Designing an antibody against a DUF721 domain-containing protein

How can one antibody surface accommodate both a loop and a set of helices, where oily side chains lie among charged groups and exposed backbone? That is the problem posed by this site on the DUF721 domain-containing protein from the Parcubacteria group.

Target sequence: MPFEKLDNLMSGSLQRAGAAGKVRAAIVANTTLLVIKERFGSKTDQLIVRRFKDGKVTLVCGTSVLAEDIRLVANELIEEINHHLESDVVKQLVAVT

Starting antibody Fv: VH: QVQLVQSGAEVKKPGSSVKVSCKSSGGKTIISAVSWVRQAPGQGLDWMGGIYTVYGGTAYAQKFQGRVTISADIFSNTAYMELNSLTSEDTAVYFCARSPLRKDPAQLDVWGQGTTVTVSS VL: QSALTQPPAVSGTPGQRVTISCSGSDSNIGRYDVNWYQQFPGTAPKLLIYSNNKRPSVVPDRFSGSKSGTSASLAISGLQSEDEAEYYCAALDSSSGTVVFGGGTQLTVL

Folding the sequences together gives this model.
Amino acid sequence: MPFEKLDNLMSGSLQRAGAAGKVRAAIVANTTLLVIKERFGSKTDQLIVRRFKDGKVTLVCGTSVLAEDIRLVANELIEEINHHLESDVVKQLVAVT
Amino acid sequence: QVQLVQSGAEVKKPGSSVKVSCKSSGGKTIISAVSWVRQAPGQGLDWMGGIYTVYGGTAYAQKFQGRVTISADIFSNTAYMELNSLTSEDTAVYFCARSPLRKDPAQLDVWGQGTTVTVSS
Amino acid sequence: QSALTQPPAVSGTPGQRVTISCSGSDSNIGRYDVNWYQQFPGTAPKLLIYSNNKRPSVVPDRFSGSKSGTSASLAISGLQSEDEAEYYCAALDSSSGTVVFGGGTQLTVL
């Protein structure tokens, strides 16, 4: 994979089929996990990102307590995630058990 | 204010390996493109390779391909460079440097202090 | 051999304007922005110019950059003794898929 501007890697301007979508999903998932783990610590041991599509991140939280905590501060989390991404990529967090 | 703090100087024997760490402080994460650049005594800057830390994509200069491994752990805010099969020609100062995630990865706006690696028998 | 060619040395006197050239190819400077770095002895490089001609806020406006075709130039007006340093250009290179640096230019202030 060439070292290239990230926007070119994510836009599919490279010849790899589907690679741009996988790069974008990995970036969003890992940034989301980082932000939430920093805020909630060990409560997030079972947290996973199930999916990112159309600006929506679906989170499997492991407990209803964590899911509700995420819902209460979702807008703050979205702002912090997008700040790290330097783009308004995430529009919604959906927390499920 | 973002700083990059590198691990300390190393003295190595030929044939061994070195792993240099580069930790981001002053920000919450090392979500960026990170480059490793070395400088032998009296010589210019020599780009070794780089990584997009958040997804792990790497590229290496051909001169180092097969001997260098660049990695990152975004949860510890640390990037690493490991160089194997050292010779005296690998004696240099090794820098990490970062570019903002969405900018030109050759726009290295923050640099580590450098790590001196000396390879001698 | 560096993919980007710089003169190994330039000199000037205080108050003068000096330029440092950086010559590349269609795969690097012809395609990508040029960045410039300043390095004092025993220290890490620091970003001096980015995006061909933009300065970080801490860099005085007497430093300027330009690009034409496959060549770039760093200009330093009102030369001062503290400008004595090594200067490097850098850009992405599509033929190798890497970042490439020029060989560096030692500026001496006489």

All structures and binding effects described here are computed by a predictive model, with none measured at the bench. Residues are numbered sequentially along each chain, not by an antibody convention. Each mutant is compared with the parent sequence, the best design so far, and its swaps carry forward only where stated.

1. Heavy-chain Tyr52 in CDR-H2 rests against target Phe3, Leu6 and Leu9 and hydrogen-bonds to the backbone of Glu4 and Leu6. What follows from changing tyrosine 52 to asparagine? Prediction: Computed affinity is much lower. No reliable pose emerges, and a short amide probably cannot replace the ring's packing and reach.

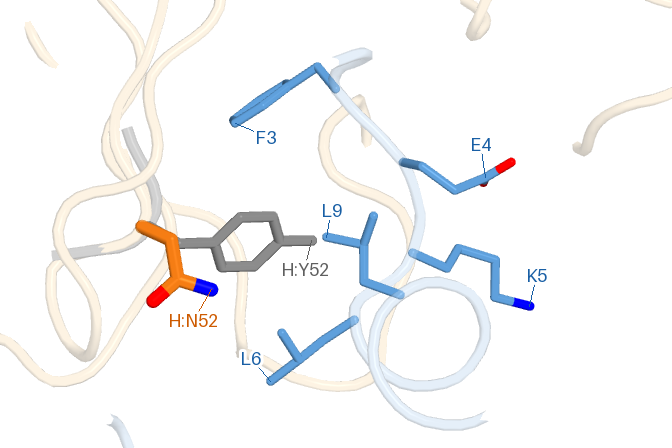
Heavy-chain tyrosine 52 (gray) to asparagine (orange), laid onto the parent pose, with target Phe3, Glu4, Leu6 and Leu9 in blue. Only one of the repeated predictions is pictured each time, with dashes for its possible hydrogen bonds; the text follows the consensus of the predictions, so the two can differ.

2. In CDR-H2, heavy-chain Val54 touches target Ile27 and bonds through its backbone to Asn30, while heavy-chain Tyr55 touches target Val23 and Ile27. What about valine 54 to leucine with tyrosine 55 to alanine? Prediction: The calculation disfavors the pair. The new contacts are uncertain, though losing the ring may uncover a nonpolar patch.

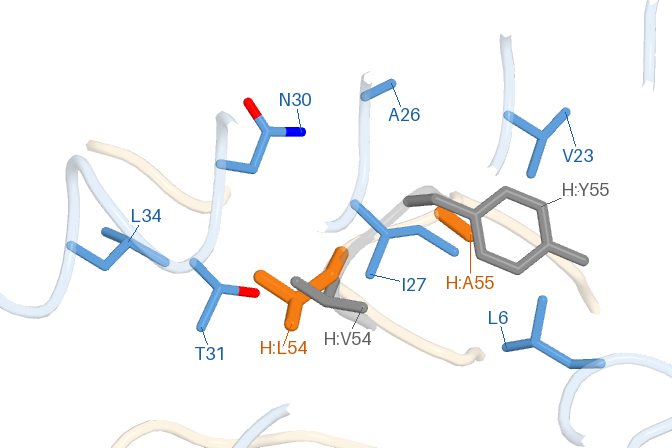
Heavy-chain valine 54 to leucine and tyrosine 55 to alanine, with target Val23, Ile27 and Asn30.

3. Heavy-chain Ala33 (CDR-H1) grazes target Phe3, and heavy-chain Leu101 (CDR-H3) meets target Leu6. How does alanine 33 to glutamine with leucine 101 to asparagine fare? Prediction: This mutant scores far below the parent sequence and cannot be placed confidently. Either amide may suit these oily neighbors poorly.

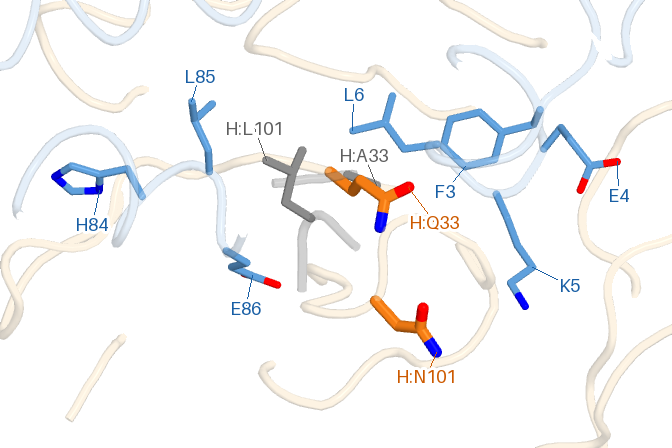
Heavy-chain alanine 33 to glutamine and leucine 101 to asparagine, overlaid on the parent pose near target Phe3 and Leu6.

4. What if heavy-chain tyrosine 52, beside target Phe3, Leu6 and Leu9, goes to glutamine? Prediction: The modelled interface deteriorates sharply, leaving no dependable pose. A longer amide apparently cannot substitute for the ring either.

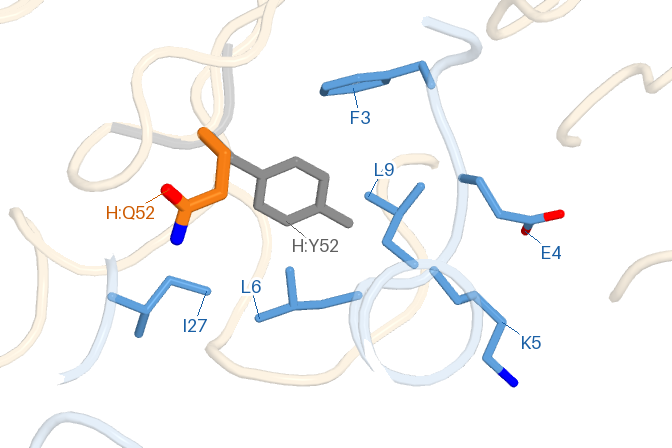
Heavy-chain tyrosine 52 to glutamine, overlaid on the parent pose near target Phe3, Leu6 and Leu9.

5. What does heavy-chain valine 54 to leucine do alone, next to target Ile27 and Asn30? Prediction: Modelled affinity is higher, and the swap is kept. Leucine preserves the Ile27 contact and backbone hydrogen bond and also packs against Asn30, while heavy-chain Tyr55 gains contact with target Leu9. The extra reach probably fills space, and the result implicates the alanine in mutant 2.

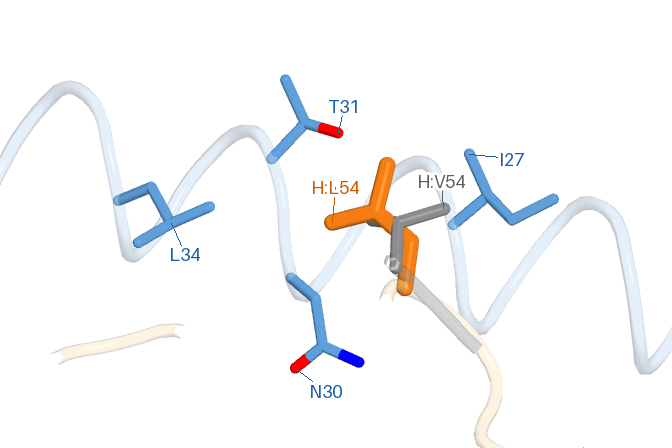
Heavy-chain valine 54 to leucine, with target Ile27 and Asn30.

6. Heavy-chain Gly50 (CDR-H2) and Asp104 (CDR-H3) only brush target Phe3 and Lys5, respectively. What comes of glycine 50 to tyrosine with aspartate 104 to phenylalanine? Prediction: The calculation strongly disfavors this mutant and settles on no clear pose. Either ring might crowd the target loop.

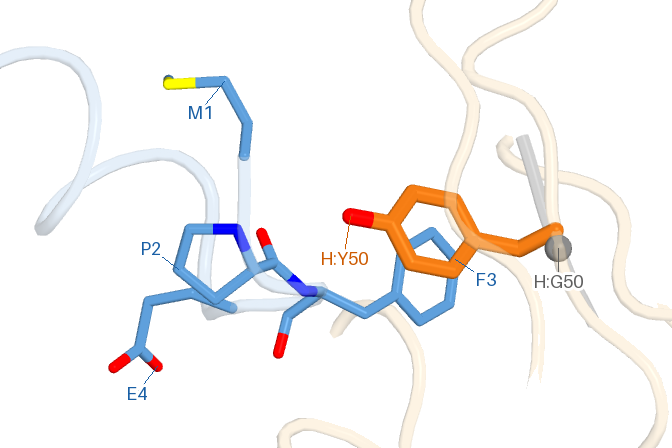
Heavy-chain glycine 50 to tyrosine, overlaid on the parent pose near target Phe3.

7. Heavy-chain Pro105 in CDR-H3 lies against target Phe3, Glu4 and Lys5. How does proline 105 to glutamate compare? Prediction: It is expected to diminish binding greatly. The geometry is unresolved, but glutamate may loosen CDR-H3 and repel target Glu4.

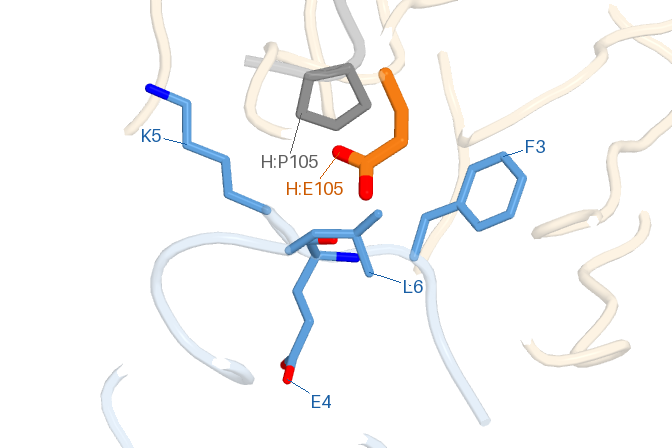
Heavy-chain proline 105 to glutamate, with target Phe3, Glu4 and Lys5.

8. Heavy-chain Ile31 (CDR-H1) contacts target His84, and heavy-chain Asp104 skims target Lys5. What about isoleucine 31 to serine with aspartate 104 to asparagine? Prediction: The pair scores far below the parent sequence, without a trustworthy pose. Lost packing or lost charge could be responsible.

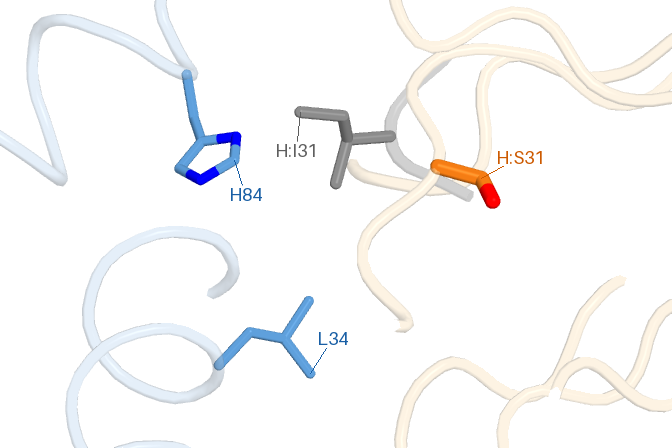
Heavy-chain isoleucine 31 to serine, with target Leu34 and His84.

9. What happens with heavy-chain glycine 50 to methionine, at the edge of target Phe3? Prediction: Expected affinity is far lower. Placement is uncertain, but glycine plausibly leaves room for Phe3 that methionine or tyrosine would occupy.

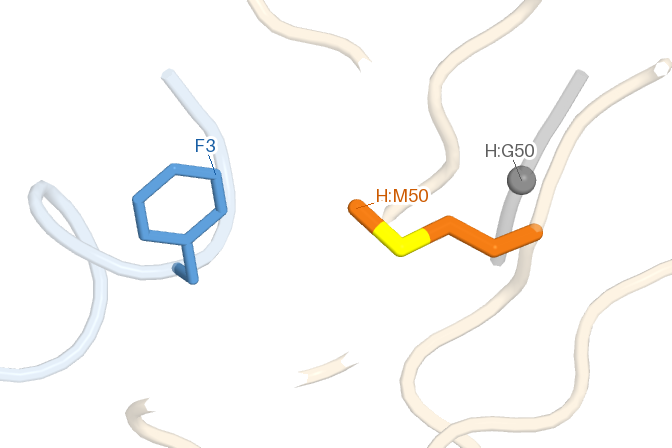
Heavy-chain glycine 50 to methionine, with target Phe3.

10. Heavy-chain Thr29 (CDR-H1) touches target Leu34, while heavy-chain Tyr52 meets target Phe3, Leu6 and Leu9. How does threonine 29 to valine with tyrosine 52 to arginine fare? Prediction: The modelled interface deteriorates severely, and no contacts can be assigned. Charge among nonpolar residues is a likely cause, though neither swap is isolated.

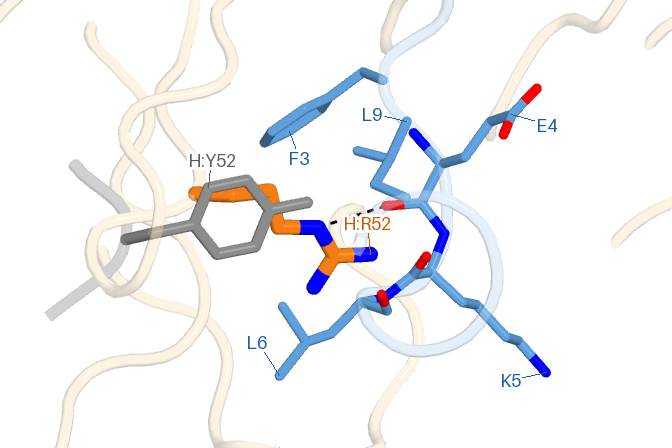
Heavy-chain tyrosine 52 to arginine, with target Phe3, Leu6 and Leu9.

11. In CDR-H2, heavy-chain Gly50 and Thr58 lightly touch target Phe3 and Met1, respectively. What follows from glycine 50 to methionine with threonine 58 to valine? Prediction: This mutant is heavily disfavored by the calculation and lacks a firm pose. Methionine alone behaves similarly, so little is learned about valine.

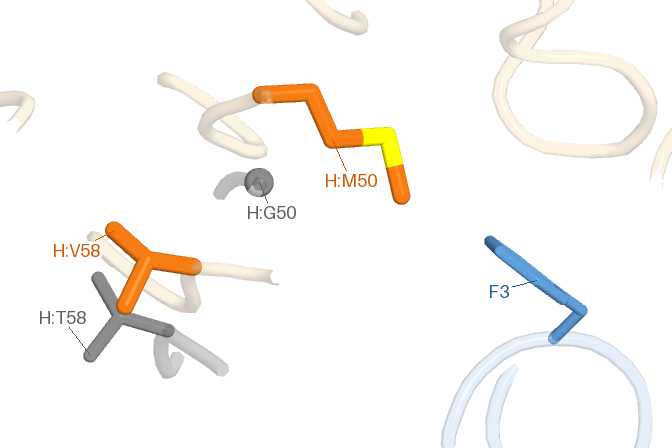
Heavy-chain glycine 50 to methionine and threonine 58 to valine, with target Phe3.

12. Heavy-chain Lys28 in CDR-H1 forms a salt bridge with target Glu80 and leans on His84. What does lysine 28 to asparagine do? Prediction: The swap is predicted to boost binding and joins the parent sequence. Asparagine touches and hydrogen-bonds to target His84, and heavy-chain Ile30 gains contact with target Leu34 and His84. These gains may outweigh losing the salt bridge and the contacts of heavy-chain Ile31 and Tyr55 with target His84 and Leu9, respectively.

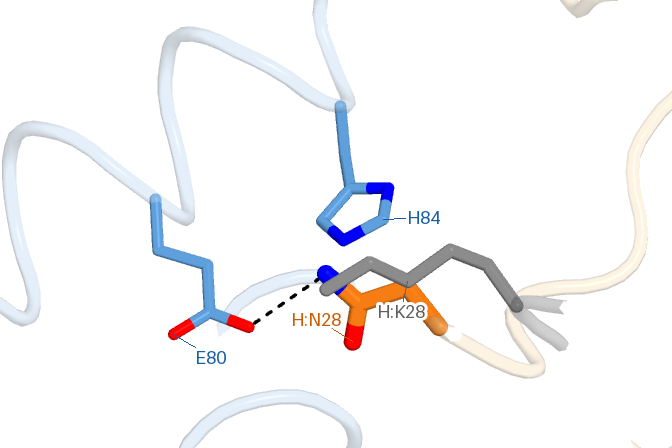
Heavy-chain lysine 28 to asparagine, with target Glu80 and His84.

13. Heavy-chain Ser35 (CDR-H1) grazes target Phe3. Heavy-chain Arg102 (CDR-H3) forms a salt bridge with target Asp7, touches Glu86 and lies near the like-charged Arg24. What about serine 35 to alanine with arginine 102 to lysine? Prediction: Computed affinity is much lower. Alanine makes no lasting contact, and lysine only skims the target, without the salt bridge. Light-chain Leu92 gains contact with target Glu4, while light-chain Val99 loses target Phe3. Arginine's shape may matter beyond its charge, although the alanine could contribute.

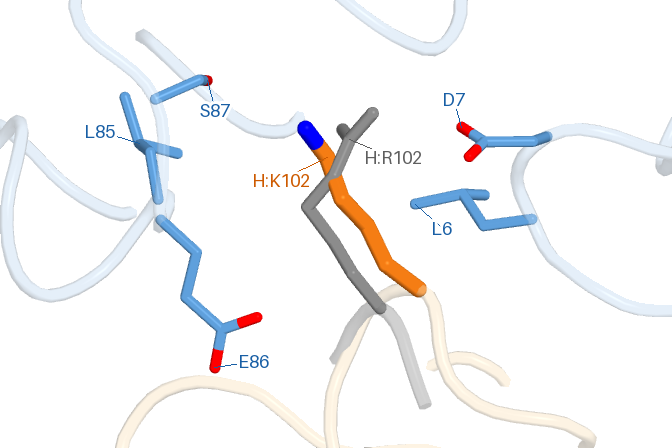
Heavy-chain arginine 102 to lysine, with target Asp7, Leu85 and Glu86.

14. Heavy-chain Tyr55 covers target Val23 and Ile27, and heavy-chain Thr58 brushes target Met1. How does tyrosine 55 to phenylalanine with threonine 58 to valine compare? Prediction: The modelled interface improves, and both swaps carry forward. Phenylalanine keeps the old contacts and adds target Met1 and Leu6, while valine forms a backbone-to-backbone hydrogen bond with Met1. Heavy-chain Asn28 stops packing against target His84. Shedding hydroxyls may suit this oily patch, but neither swap can be credited alone.

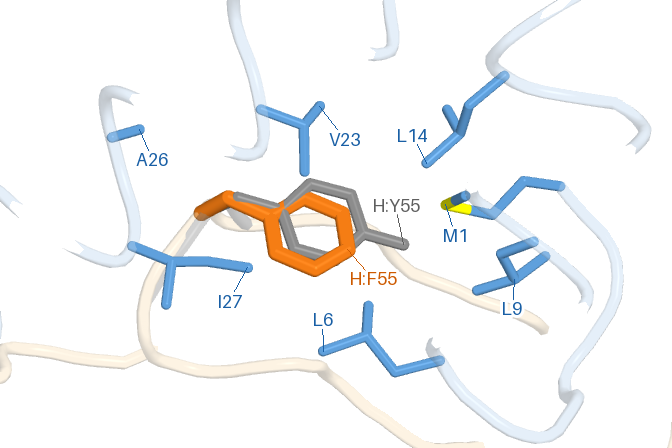
Heavy-chain tyrosine 55 to phenylalanine, with target Met1, Leu6, Val23 and Ile27.

15. Heavy-chain Tyr52 now contacts target Phe3, Leu9 and the Glu4 backbone, and heavy-chain Phe55 meets target Met1, Leu6, Val23 and Ile27. What comes of tyrosine 52 to leucine with phenylalanine 55 to glutamine? Prediction: The mutant scores far below the parent sequence, with no convincing pose. Removing both rings probably sacrifices substantial packing.

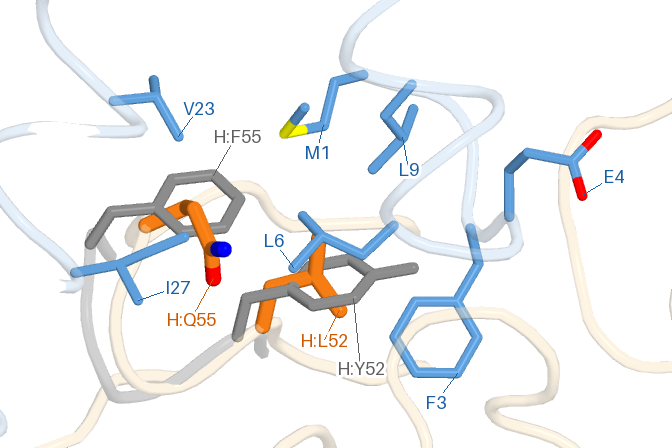
Heavy-chain tyrosine 52 to leucine and phenylalanine 55 to glutamine, overlaid on the parent pose near target Phe3, Leu6 and Ile27.

16. Light-chain Gly97 in CDR-L3 shares a backbone-to-backbone hydrogen bond with target Phe3. What does glycine 97 to serine do? Prediction: Modelled affinity is lower. Serine keeps the bond and touches target Pro2, and heavy-chain Asn28 regains packing against target His84. However, light-chain Tyr32 loses its hydrogen bond and packing with target Glu4, which may cost more.

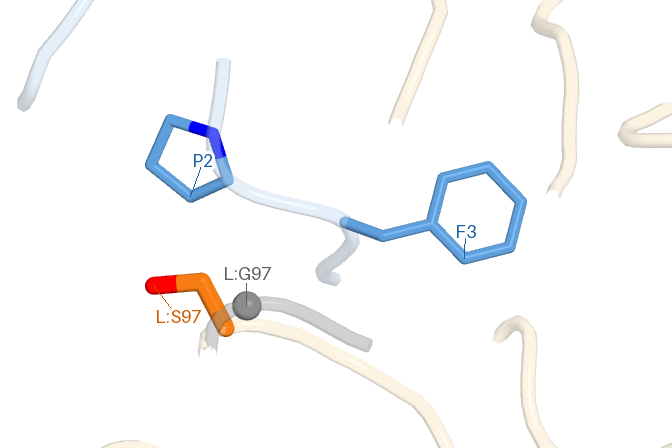
Light-chain glycine 97 to serine, with target Pro2 and Phe3.

17. Heavy-chain Leu54 sits against target Ile27, its backbone bonded to Asn30. What about leucine 54 to arginine? Prediction: The swap is predicted to diminish binding sharply. Its contacts are unknown, but a charge likely fits poorly beside Ile27.

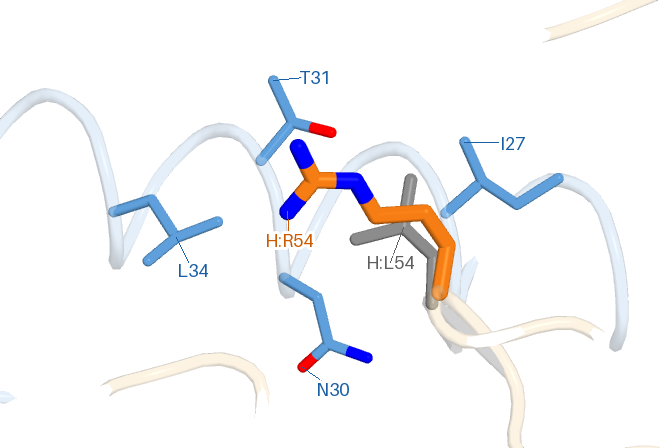
Heavy-chain leucine 54 to arginine, with target Ile27 and Asn30.

18. In the current parent sequence, how does heavy-chain tyrosine 52 to asparagine fare, at the contact with target Phe3, Leu9 and the Glu4 backbone? Prediction: The calculation again strongly disfavors it and yields no secure pose. The retained swaps apparently do not make the ring dispensable.

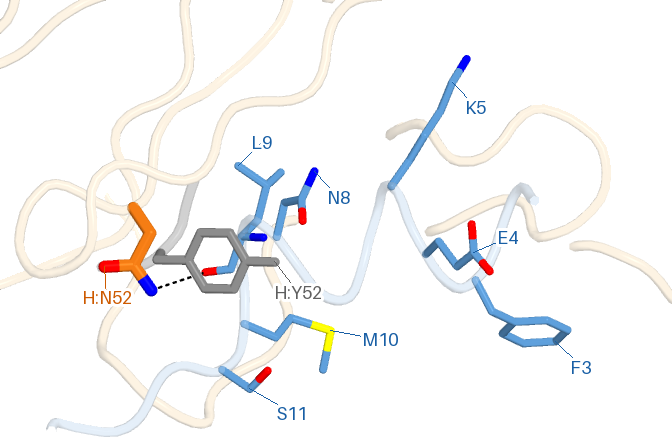
Heavy-chain tyrosine 52 to asparagine, with target Phe3, Glu4 and Leu9.

The best design is mutant 14, which carries heavy-chain Asn28, Leu54, Phe55 and Val58. Its predicted affinity is far higher than that of the starting antibody, and its interface is modelled confidently.

Final sequence: VH: QVQLVQSGAEVKKPGSSVKVSCKSSGGNTIISAVSWVRQAPGQGLDWMGGIYTLFGGVAYAQKFQGRVTISADIFSNTAYMELNSLTSEDTAVYFCARSPLRKDPAQLDVWGQGTTVTVSS VL: QSALTQPPAVSGTPGQRVTISCSGSDSNIGRYDVNWYQQFPGTAPKLLIYSNNKRPSVVPDRFSGSKSGTSASLAISGLQSEDEAEYYCAALDSSSGTVVFGGGTQLTVL

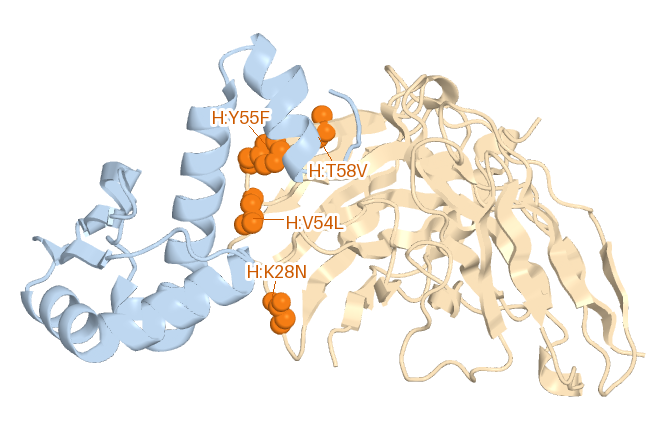
The final complex, with the target pale blue, the binder pale orange and side chains that differ from the start as orange spheres.

The predictions favor a binder that cradles target Phe3 and covers the neighboring nonpolar helical surface. On the heavy chain, this means tyrosine at 52 for packing and hydrogen bonding, leucine at 54, and phenylalanine at 55 together with valine at 58. They favor keeping heavy-chain Gly50 and Pro105 beside target Phe3, and light-chain Gly97 along its backbone. Near target His84, neutral asparagine is preferred to lysine at heavy-chain 28. Heavy-chain Ile31, Leu101 and Arg102 also seem worth retaining, though that evidence comes only from paired swaps. The changes to avoid, according to the calculation, are bulk at heavy-chain 50, loss of the ring at 52 or 55, and charged replacements such as arginine at 54 or glutamate at 105.